# Substitutions in an antibody Fv modelled against a Sphingomonas VapC toxin

A helical glutamate, set between a run of leucines and a short acidic loop, marked the site studied here. The target was a VapC family toxin of a type II toxin-antitoxin system from an unclassified Sphingomonas, and the binder was an antibody Fv. Nothing was tested at the bench: all structures and changes in binding were computed.

Target sequence: MIVVDASLAVKWFLTEPDSNLALDLLERAEPDLCGPHFLGQEVCRALVAAANARRVEAVTARSAIRVWLARIESGQMPLHPVDWRMVQRATNIAIDLGHPLADCIYLALAIELDCELATCDAKFQAKASAVYPRVRLLSDFN

Starting Fv: VH: QVQLVQSGAEVKKPGASVKVSCETSGYTSTRLQGSWVRQAPGHGLEWMGWINDRRGLANYAQKLQGRVTMTTDTSTSTAYMELRSLRSDDTAVYYCARLLFFLFILRYWGQGTLVTVSS VL: DIQMTQSPSSVSASVGDRVTITCRASQGIDIELAWFQHKPGKAPKLLIYAASMLYSGVPSRFSGSGSGTDFTLTISSLQPEDFATYYCQQNESKSMTFGQGTRLEIK

Predicted structure:
């Protein structure tokens, strides 16, 4: 089981640095990838932002969003609810690390599931490893 | 990197069977998800089927249903395609490719295996 | 099964030309379309996935567009190594059917 964040998952649909590594992880680790339920919304937000910034065509972004939502709705990648106790843990971690709450929600879920967290954010990985050693950079998965 | 190495060329008679192997390296996981594609002389690429060993799923091209079986051996990281009741129009180069199941794309390919069916 | 029809069947072009190849699906496939390059004696090579996503290591002169049923592969400035056969492939319906191919030949 590996929790993935939106910055990693969006690389499956956008041409970004390390997109090939993200596709490698998706191919190798499916169906063991998962995320918090709001990952569904966060990937959509990133795709909308890319379209609004004209990094992709709007019709392409709309189609990518439909593919993404269809895959998570069918259960091909499990999404887990995050209860208020887990939100409070994420808040405490975010304050202790001086880091945005959204990223710490992924970390709180990985702690709850006792599994790895894969991220593309080297600063977050470095900070988070002090609290939870099973945070790994995408680049460290081969 | 991920590398796919296929078994060598084969010559078969009509009615025989052929089993082509495809060994994968470069993954830390033993999961095998693959597809087989062939190209007959003078023709385009023809998808034959895919297998996802982790999910226990397979799907074969309608034209080949009943004649083709795709299997995997995770202990050797090897995928197999067996085509039975061979006909002369099965003469082709047979490719294996890694299937990214979530997106249904074929990223890494083997070198191809020529199978010749002649009397 | 979903049928994929490519146009044209072949095209003659010179180095530096802009080339456009089209692909039509018999039913809607959203963006679930890939483009491949195939040269004799070599394995097919993935160029484009998700209709418009450039695969890692593929030169930026290649681009893809479209959604639904109508898709386009464009090579903005043809290079000597681009003479090959190009295939579209749908991957929506759990089958992975190819178009018949478009042969790109030197003029």
């Amino acid at each position: 089981m590996i929790v993935v964040d939106a910055s990693l998952a969006v690389k499956w649909f956008l041409t970004e640095p390390d997109s090939n590594l993200a596709l490698d992880l998706l191919e190798r680790a499916e169906p063991d990838l998962c995320g918090p339920h709001f990952l569904g919304q966060e990937v959509c937000r990133a795709l909308v932002a890319a379209a609004n910034a004209r990094r992709v065509e709007a019709v392409t972004a709309r189609s990518a969003i439909r593919v993404w939502l269809a895959r998570i709705e069918s259960g091909q990648m499990p999404l887990h609810p995050v209860d208020w106790r887990m939100v409070q843990r994420a808040t405490n971690i975010a304050i202790d690390l001086g880091h945005p709450l959204a990223d710490c929600i992924y970390l709180a879920l990985a702690i709850e599931l006792d599994c790895e967290l894969a991220t593309c954010d080297a600063k977050f990985q470095a900070k988070a490893s002090a609290v939870y050693p099973r945070v790994r950079l995408l680049s460290d998965f081969n | 990197q991920v590398q796919l190495v296929q078994s060598g060329a084969e010559v078969k008679k009509p009615g025989a069977s052929v089993k082509v192997s495809c060994e994968t390296s470069g993954y830390t996981s033993t999961r095998l998800q693959g597809s087989w594609v062939r190209q007959a002389p003078g023709h385009g690429l023809e998808w034959m089927g895919w297998i996802n060993d982790r999910r226990g799923l397979a799907n074969y091209a309608q034209k080949l249903q009943g004649r083709v079986t795709m299997t995997t051996d995770t202990s050797t990281s090897t995928a197999y395609m067996e085509l039975r009741s061979l006909r002369s129009d099965d003469t082709a180069v047979y490719y294996c490719a890694r299937l990214l199941f979530f997106l249904f794309i074929l990223r890494y390919w083997g070198q191809g295996t020529l199978v010749t069916v002649s009397s | 099964d979903i049928q994929m029809t490519q146009s044209p069947s072949s095209v003659s072009a010179s180095v530096g030309d802009r080339v456009t190849i089209t692909c039509r699906a018999s039913q809607g496939i959203d963006i679930e379309l890939a483009w491949f390059q195939h040269k004799p004696g070599k394995a097919p090579k993935l160029l484009i996935y998700a209709a418009s996503m450039l695969y890692s290591g593929v030169p930026s002169r290649f681009s893809g567009s479209g959604s639904g049923t109508d898709f386009t592969l464009t090579i903005s400035s043809l290079q000597p190594e681009d003479f090959a056969t190009y295939y579209c492939q749908q991957n929506e319906s759990k089958s992975m059917t190819f178009g018949q191919g478009t042969r790109l030949e030197i003029k």

Numbering is sequential along each chain. Binder residues are marked heavy or light, and all others belong to the target. Each design was built on, and compared with, the best one so far, called the template.

In the starting model, heavy CDR-H3 lay across a hydrophobic patch that included target Phe13, Leu26 and Trp68. Heavy-chain arginines paired with target Asp24, Glu27, Glu30 and Asp32, while the light chain met the helix carrying Ser63, Arg66 and Arg71.

## 1. Heavy R31Y

After heavy R31Y, the predicted affinity was about the same. Heavy Arg31, in CDR-H1, had only grazed target Arg28. The tyrosine rested against Pro31 and hydrogen-bonded to Asp32, but these added contacts brought no clear benefit. The template was kept.

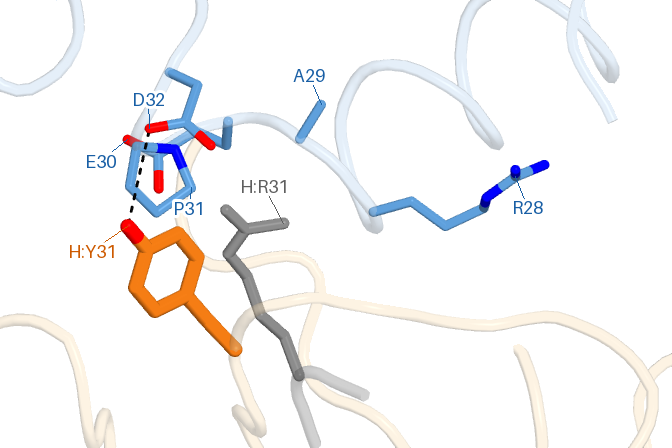
Heavy R31Y beside target Arg28 to Asp32, with the old side chain in gray, the new one in orange and target residues in blue. These views use one predicted model apiece and draw its polar contacts as dashes; the text counts only contacts that most of the models share.

## 2. Light I31V

The light I31V variant was predicted to bind more tightly than the template. In CDR-L1, the isoleucine had contacted target Ser63 and Val67, whereas the valine kept only Ser63. Elsewhere, the backbone of light Leu54 gained a hydrogen bond to Thr15. The shorter side chain may have let the light chain settle more favorably against the target. This design became the template.

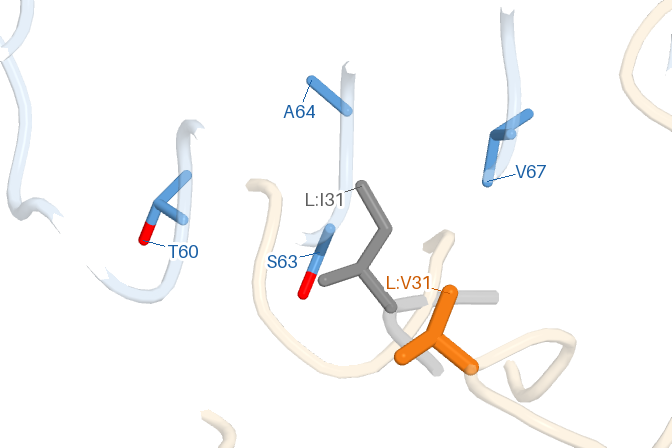
Light I31V with target Thr60, Ser63, Ala64 and Val67.

## 3. Heavy F101H

Bearing heavy F101H, the binder bound with essentially unchanged strength in the model. Both rings at this CDR-H3 position made only marginal contact with target Glu30 and Gln76, which probably explains why a more polar one was tolerated. The backbone of heavy Phe102 gained a hydrogen bond to Glu30. The substitution was not retained.

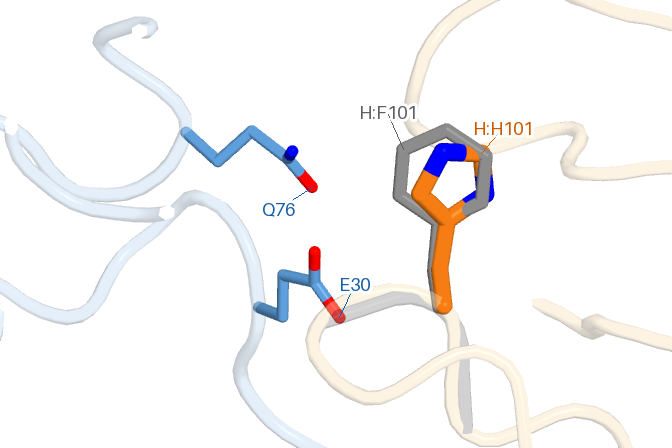
Heavy F101H near target Glu30 and Gln76.

## 4. Heavy F102Y

With heavy F102Y, predicted binding deteriorated relative to the template. Heavy Phe102, in CDR-H3, had nestled among target Leu26, Trp68, Arg71, Gln76 and Met77. The tyrosine hydrogen-bonded to the backbone of Glu30 and Leu33 and reached Trp12 and Pro78, but no longer lay against Trp68 or Arg71. The pose shifted, and heavy Tyr27 lost its hold on Glu27.

A hydroxyl in a largely nonpolar pocket needs a polar partner, and satisfying it may have drawn the ring out of position. The template was kept.

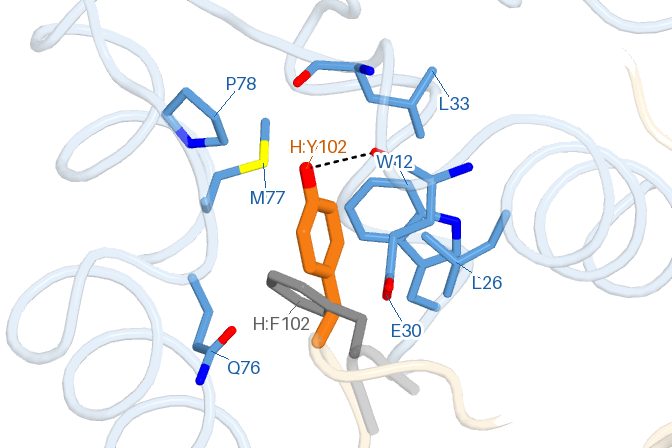
Heavy F102Y among target Trp12, Leu26, Glu30, Leu33, Gln76, Met77 and Pro78.

## 5. Heavy L100A

Following heavy L100A, the binder was expected to bind less tightly. The CDR-H3 leucine had covered target Leu23, Leu26 and Glu27 along one helix, while alanine reached only Glu27. Light Met53 gained contact with Thr60, but a methyl group was probably too small to shield the hydrophobic face of the first helix. The substitution was discarded.

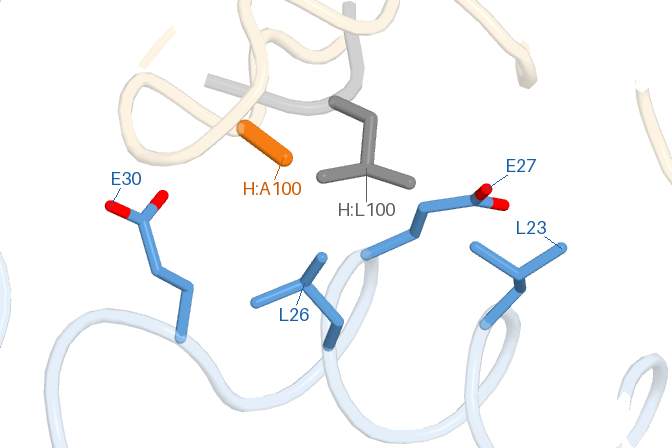
Heavy L100A against target Leu23, Leu26, Glu27 and Glu30.

## 6. Heavy R107Y

After heavy R107Y, the computed affinity was much lower. Near the end of CDR-H3, the arginine had formed salt bridges with target Asp24 and Glu27, hydrogen-bonded to Asn20 and lain along Leu23. Tyrosine retained only packing against Glu27. A long, positively charged side chain can span carboxylates on successive helical turns, and the neutral ring apparently offered no substitute. The template was unchanged.

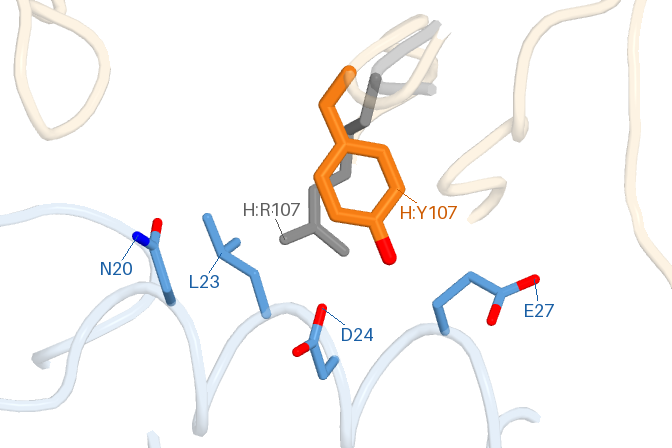
Heavy R107Y with target Asn20, Leu23, Asp24 and Glu27.

## 7. Heavy T28V

The heavy T28V variant was predicted to bind about as tightly as the template. The CDR-H1 threonine had touched the target's C-terminal Asn142 and hydrogen-bonded to its backbone. Valine, similar in shape but lacking the hydroxyl, kept the contact without the bond. A bond to a chain end, where mobility is common, may have been worth little. Threonine was kept.

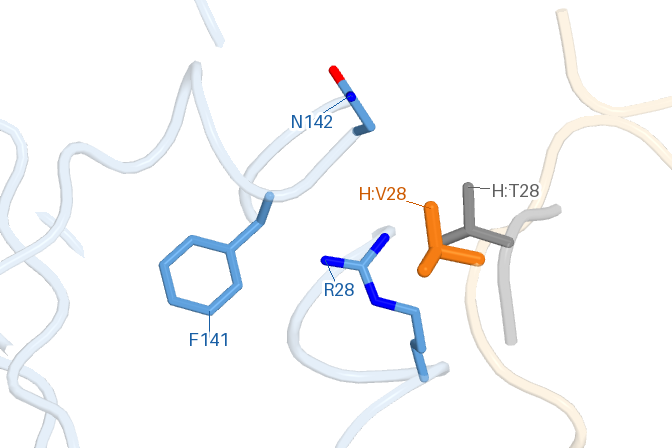
Heavy T28V near target Arg28, Phe141 and Asn142.

## 8. Heavy L100V/light S52A

Bearing heavy L100V/light S52A, the binder bound more strongly in the model. Heavy Val100 gave up target Leu23 but, unlike the earlier alanine, still reached Leu26 as well as Glu27. This suggested that Leu26 was the more important of the leucines to cover.

In CDR-L2, light Ser52 had only skimmed target Val59, Thr60 and Ser63. The alanine sat against Val59, and its backbone hydrogen-bonded to Thr60. Light Val31 also gained contact with Arg66, and light Met53 with Thr60. The benefit could not be assigned to either substitution alone, and both entered the template.

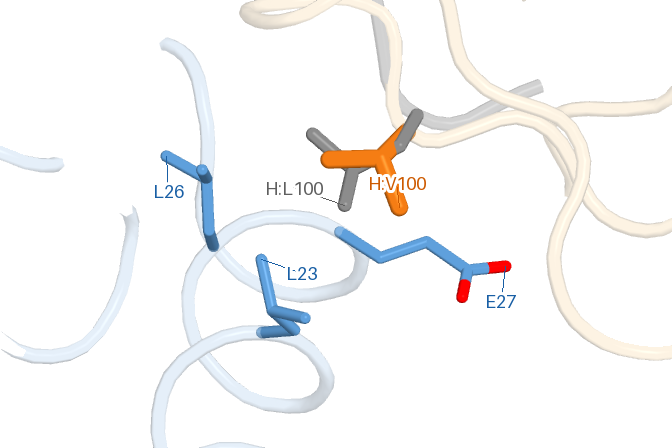
Heavy L100V against target Leu23, Leu26 and Glu27.

## 9. Heavy R31Y

With heavy R31Y on the updated template, predicted binding held steady. The arginine had been only loosely associated with target Arg28 and Asp32. The tyrosine lay against Arg28, Ala29 and Pro31 and hydrogen-bonded to the backbone from Arg28 to Glu30. Meanwhile, heavy Ser29 lost contact with Arg28, and heavy Arg55 with Pro31, so the ring may simply have taken over from its neighbors. It was not retained.

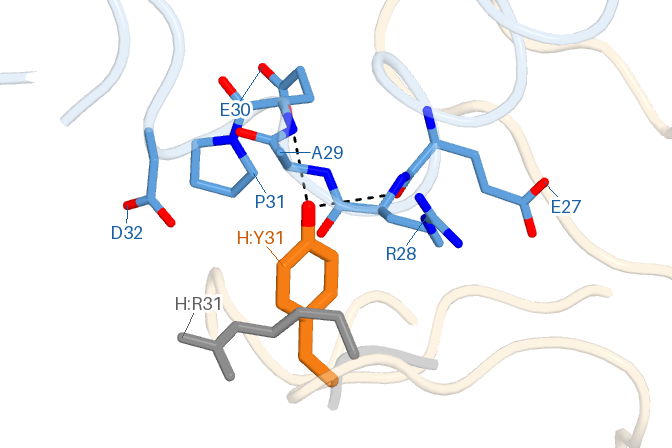
Heavy R31Y alongside target Glu27 to Asp32.

## 10. Heavy L99K/light A52Y

Following heavy L99K/light A52Y, the binder was expected to bind far less tightly. Heavy position 99, in CDR-H3, stayed at the fringe of the interface, with leucine brushing target Glu27 and lysine brushing Glu30 without forming a salt bridge. Light Tyr52 exchanged the alanine's Val59 contact and Thr60 backbone bond for packing against Phe13, Thr60 and Ala64 and a hydrogen bond to the Phe13 backbone.

Heavy Arg55 lost its salt bridge to Glu30, and light Val31 its contact with Arg66. The bulky ring may have crowded the interface, or the lysine may have disturbed CDR-H3, but these effects were not separated. Neither substitution was kept.

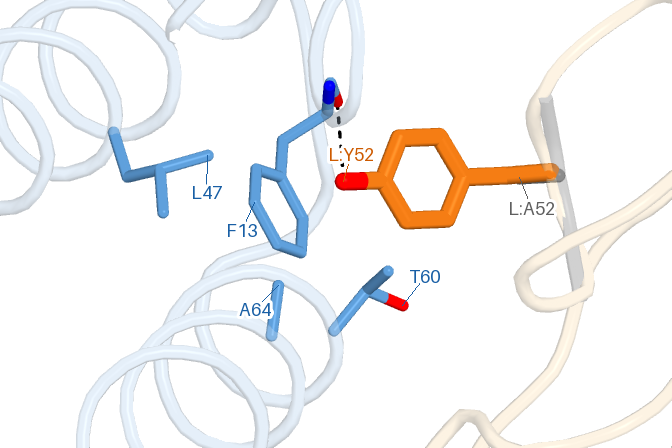
Light A52Y with target Phe13, Leu47, Thr60 and Ala64, the old binder being superposed on the new pose.

## 11. Heavy F102L/L103Y

After heavy F102L/L103Y, the predicted affinity was much lower. Heavy Leu102 touched target Trp12, Phe13 and Leu26 but lost the phenylalanine's contacts with Trp68, Arg71, Gln76 and Met77. Heavy Tyr103 kept the former leucine's contact with Phe13 and traded Leu26 for Val67. The pose shifted, and heavy Arg54 lost its salt bridge to Asp32.

As in design 4, position 102 had come away from Trp68 and Arg71, consistent with a pocket suited to phenylalanine. The larger residue at 103 may also have contributed. The template was kept.

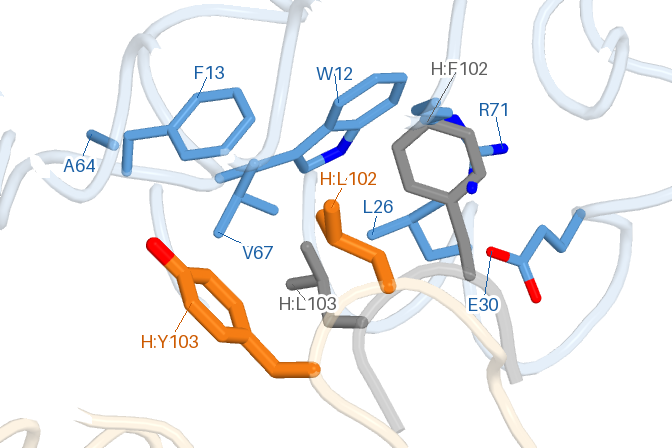
Heavy F102L/L103Y among target Trp12, Phe13, Leu26, Glu30, Ala64, Val67 and Arg71.

## 12. Heavy F104N

The heavy F104N variant was predicted to bind about as tightly as the template. Although it lay in the hydrophobic stretch of CDR-H3, heavy Phe104 had made no consistent contact with the target, and the asparagine only just reached Arg71. There was apparently little at the interface to lose or gain. The substitution was not adopted.

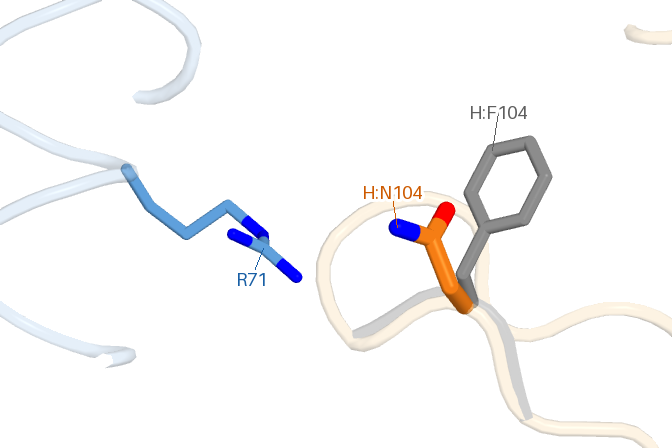
Heavy F104N near target Arg71.

## 13. Heavy R98Y

Bearing heavy R98Y, the binder bound much less strongly in the model. At the base of CDR-H3, the arginine had both lain against target Glu27 and formed a salt bridge with it. Tyrosine preserved the contact but not the charge pairing. Heavy Arg54 gained a hydrogen bond to the Arg28 backbone, and light Ala52 lost Val59. Together with design 6, this suggested that Glu27 needed positive partners, not merely bulk. Arginine was kept.

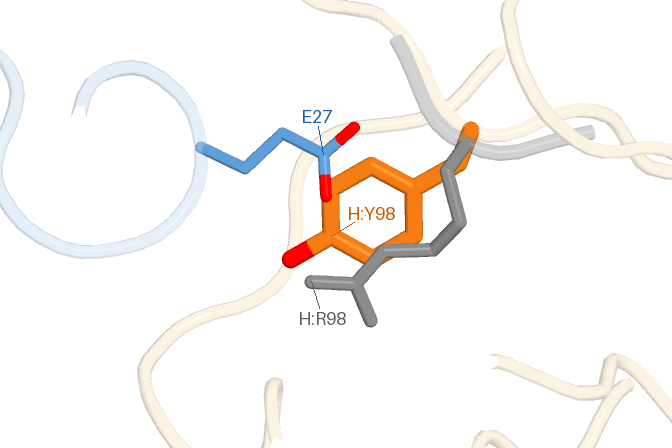
Heavy R98Y beside target Glu27.

## 14. Heavy R31Y/F104N

With heavy R31Y/F104N, predicted binding held steady against the template. Heavy Tyr31 rested on target Arg28 and Ala29, replacing the arginine's glancing contacts, and heavy Asn104 again hardly reached Arg71, where the phenylalanine had lacked a stable partner. Substitutions that had been neutral separately remained so together, and the template was unchanged.

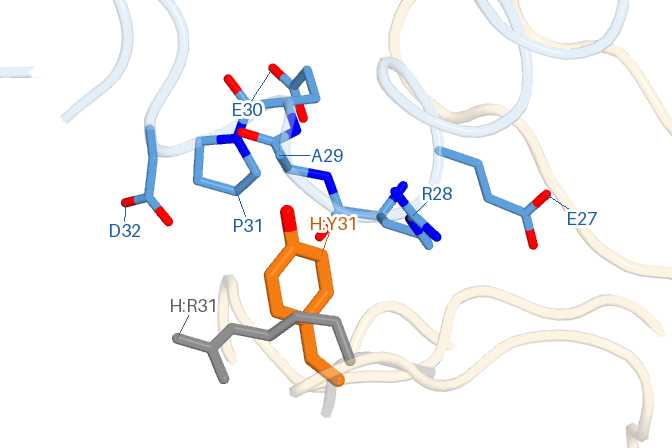
Heavy R31Y with target Glu27 to Asp32.

## 15. Heavy T30K/R31G/light M53I

Following heavy T30K/R31G/light M53I, the binder was expected to bind more tightly. In CDR-H1, heavy Thr30 had lacked a consistent partner, whereas the lysine formed a salt bridge with target Asp32. Heavy Gly31 gave up the arginine's marginal contacts and made no stable ones. In CDR-L2, light Ile53 kept the methionine's contacts with Phe13 and Ala64 but not Thr60.

Heavy Gln33 lost its hydrogen bond to the Glu27 backbone and joined heavy Asn52 and Arg54 in new contacts with Glu30. A better-placed positive charge and closer engagement of the acidic loop were plausible explanations, although no substitution was tested alone. All were carried forward.

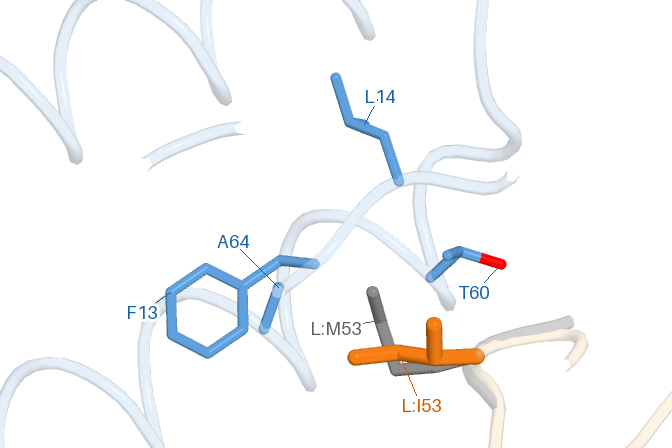
Light M53I with target Phe13, Leu14, Thr60 and Ala64.

## Final design and preferences of the site

Design 15 was the best overall, combining heavy T30K/R31G/L100V with light I31V/S52A/M53I. It was predicted to bind far better than the starting Fv, and its interface was modelled with confidence.

Final Fv: VH: QVQLVQSGAEVKKPGASVKVSCETSGYTSKGLQGSWVRQAPGHGLEWMGWINDRRGLANYAQKLQGRVTMTTDTSTSTAYMELRSLRSDDTAVYYCARLVFFLFILRYWGQGTLVTVSS VL: DIQMTQSPSSVSASVGDRVTITCRASQGIDVELAWFQHKPGKAPKLLIYAAAILYSGVPSRFSGSGSGTDFTLTISSLQPEDFATYYCQQNESKSMTFGQGTRLEIK

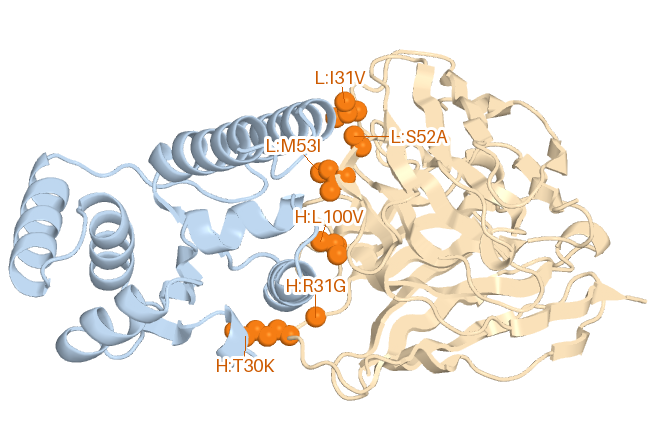
The final complex, with the target in pale blue, the binder in pale orange and side chains that differ from the start as orange spheres.

The predictions favored a hydrophobic CDR-H3 flanked by positive charge. Heavy position 102 was best served by phenylalanine, seated among target Trp12, Leu26, Trp68, Arg71 and Met77. Heavy position 100 appeared to need an aliphatic side chain large enough to reach Leu26, and heavy Leu103 covered Phe13 and Leu26. Arginines at heavy 98 and 107 were favored opposite Glu27 and, for the latter, Asp24. Heavy Lys30, Arg54 and Arg55 complemented the loop bearing Glu30 and Asp32, though their individual contributions were not established.

On the light chain, the favored designs placed compact nonpolar residues at 31, 52 and 53 against the target helix from Val59 to Arg66 and the adjacent Phe13. Only light Val31 was shown to help on its own. Light Asp30 and Glu32, never varied, paired with Arg66 and Arg71.

The predictions argued against tyrosine at heavy 98, 102 or 107, alanine at heavy 100, and the combinations heavy F102L/L103Y and heavy L99K/light A52Y. Single substitutions at heavy 28, 31, 101 and 104 made little difference, even when they added contacts. The models favored preserving the central pocket and salt bridges while refining the fit around them.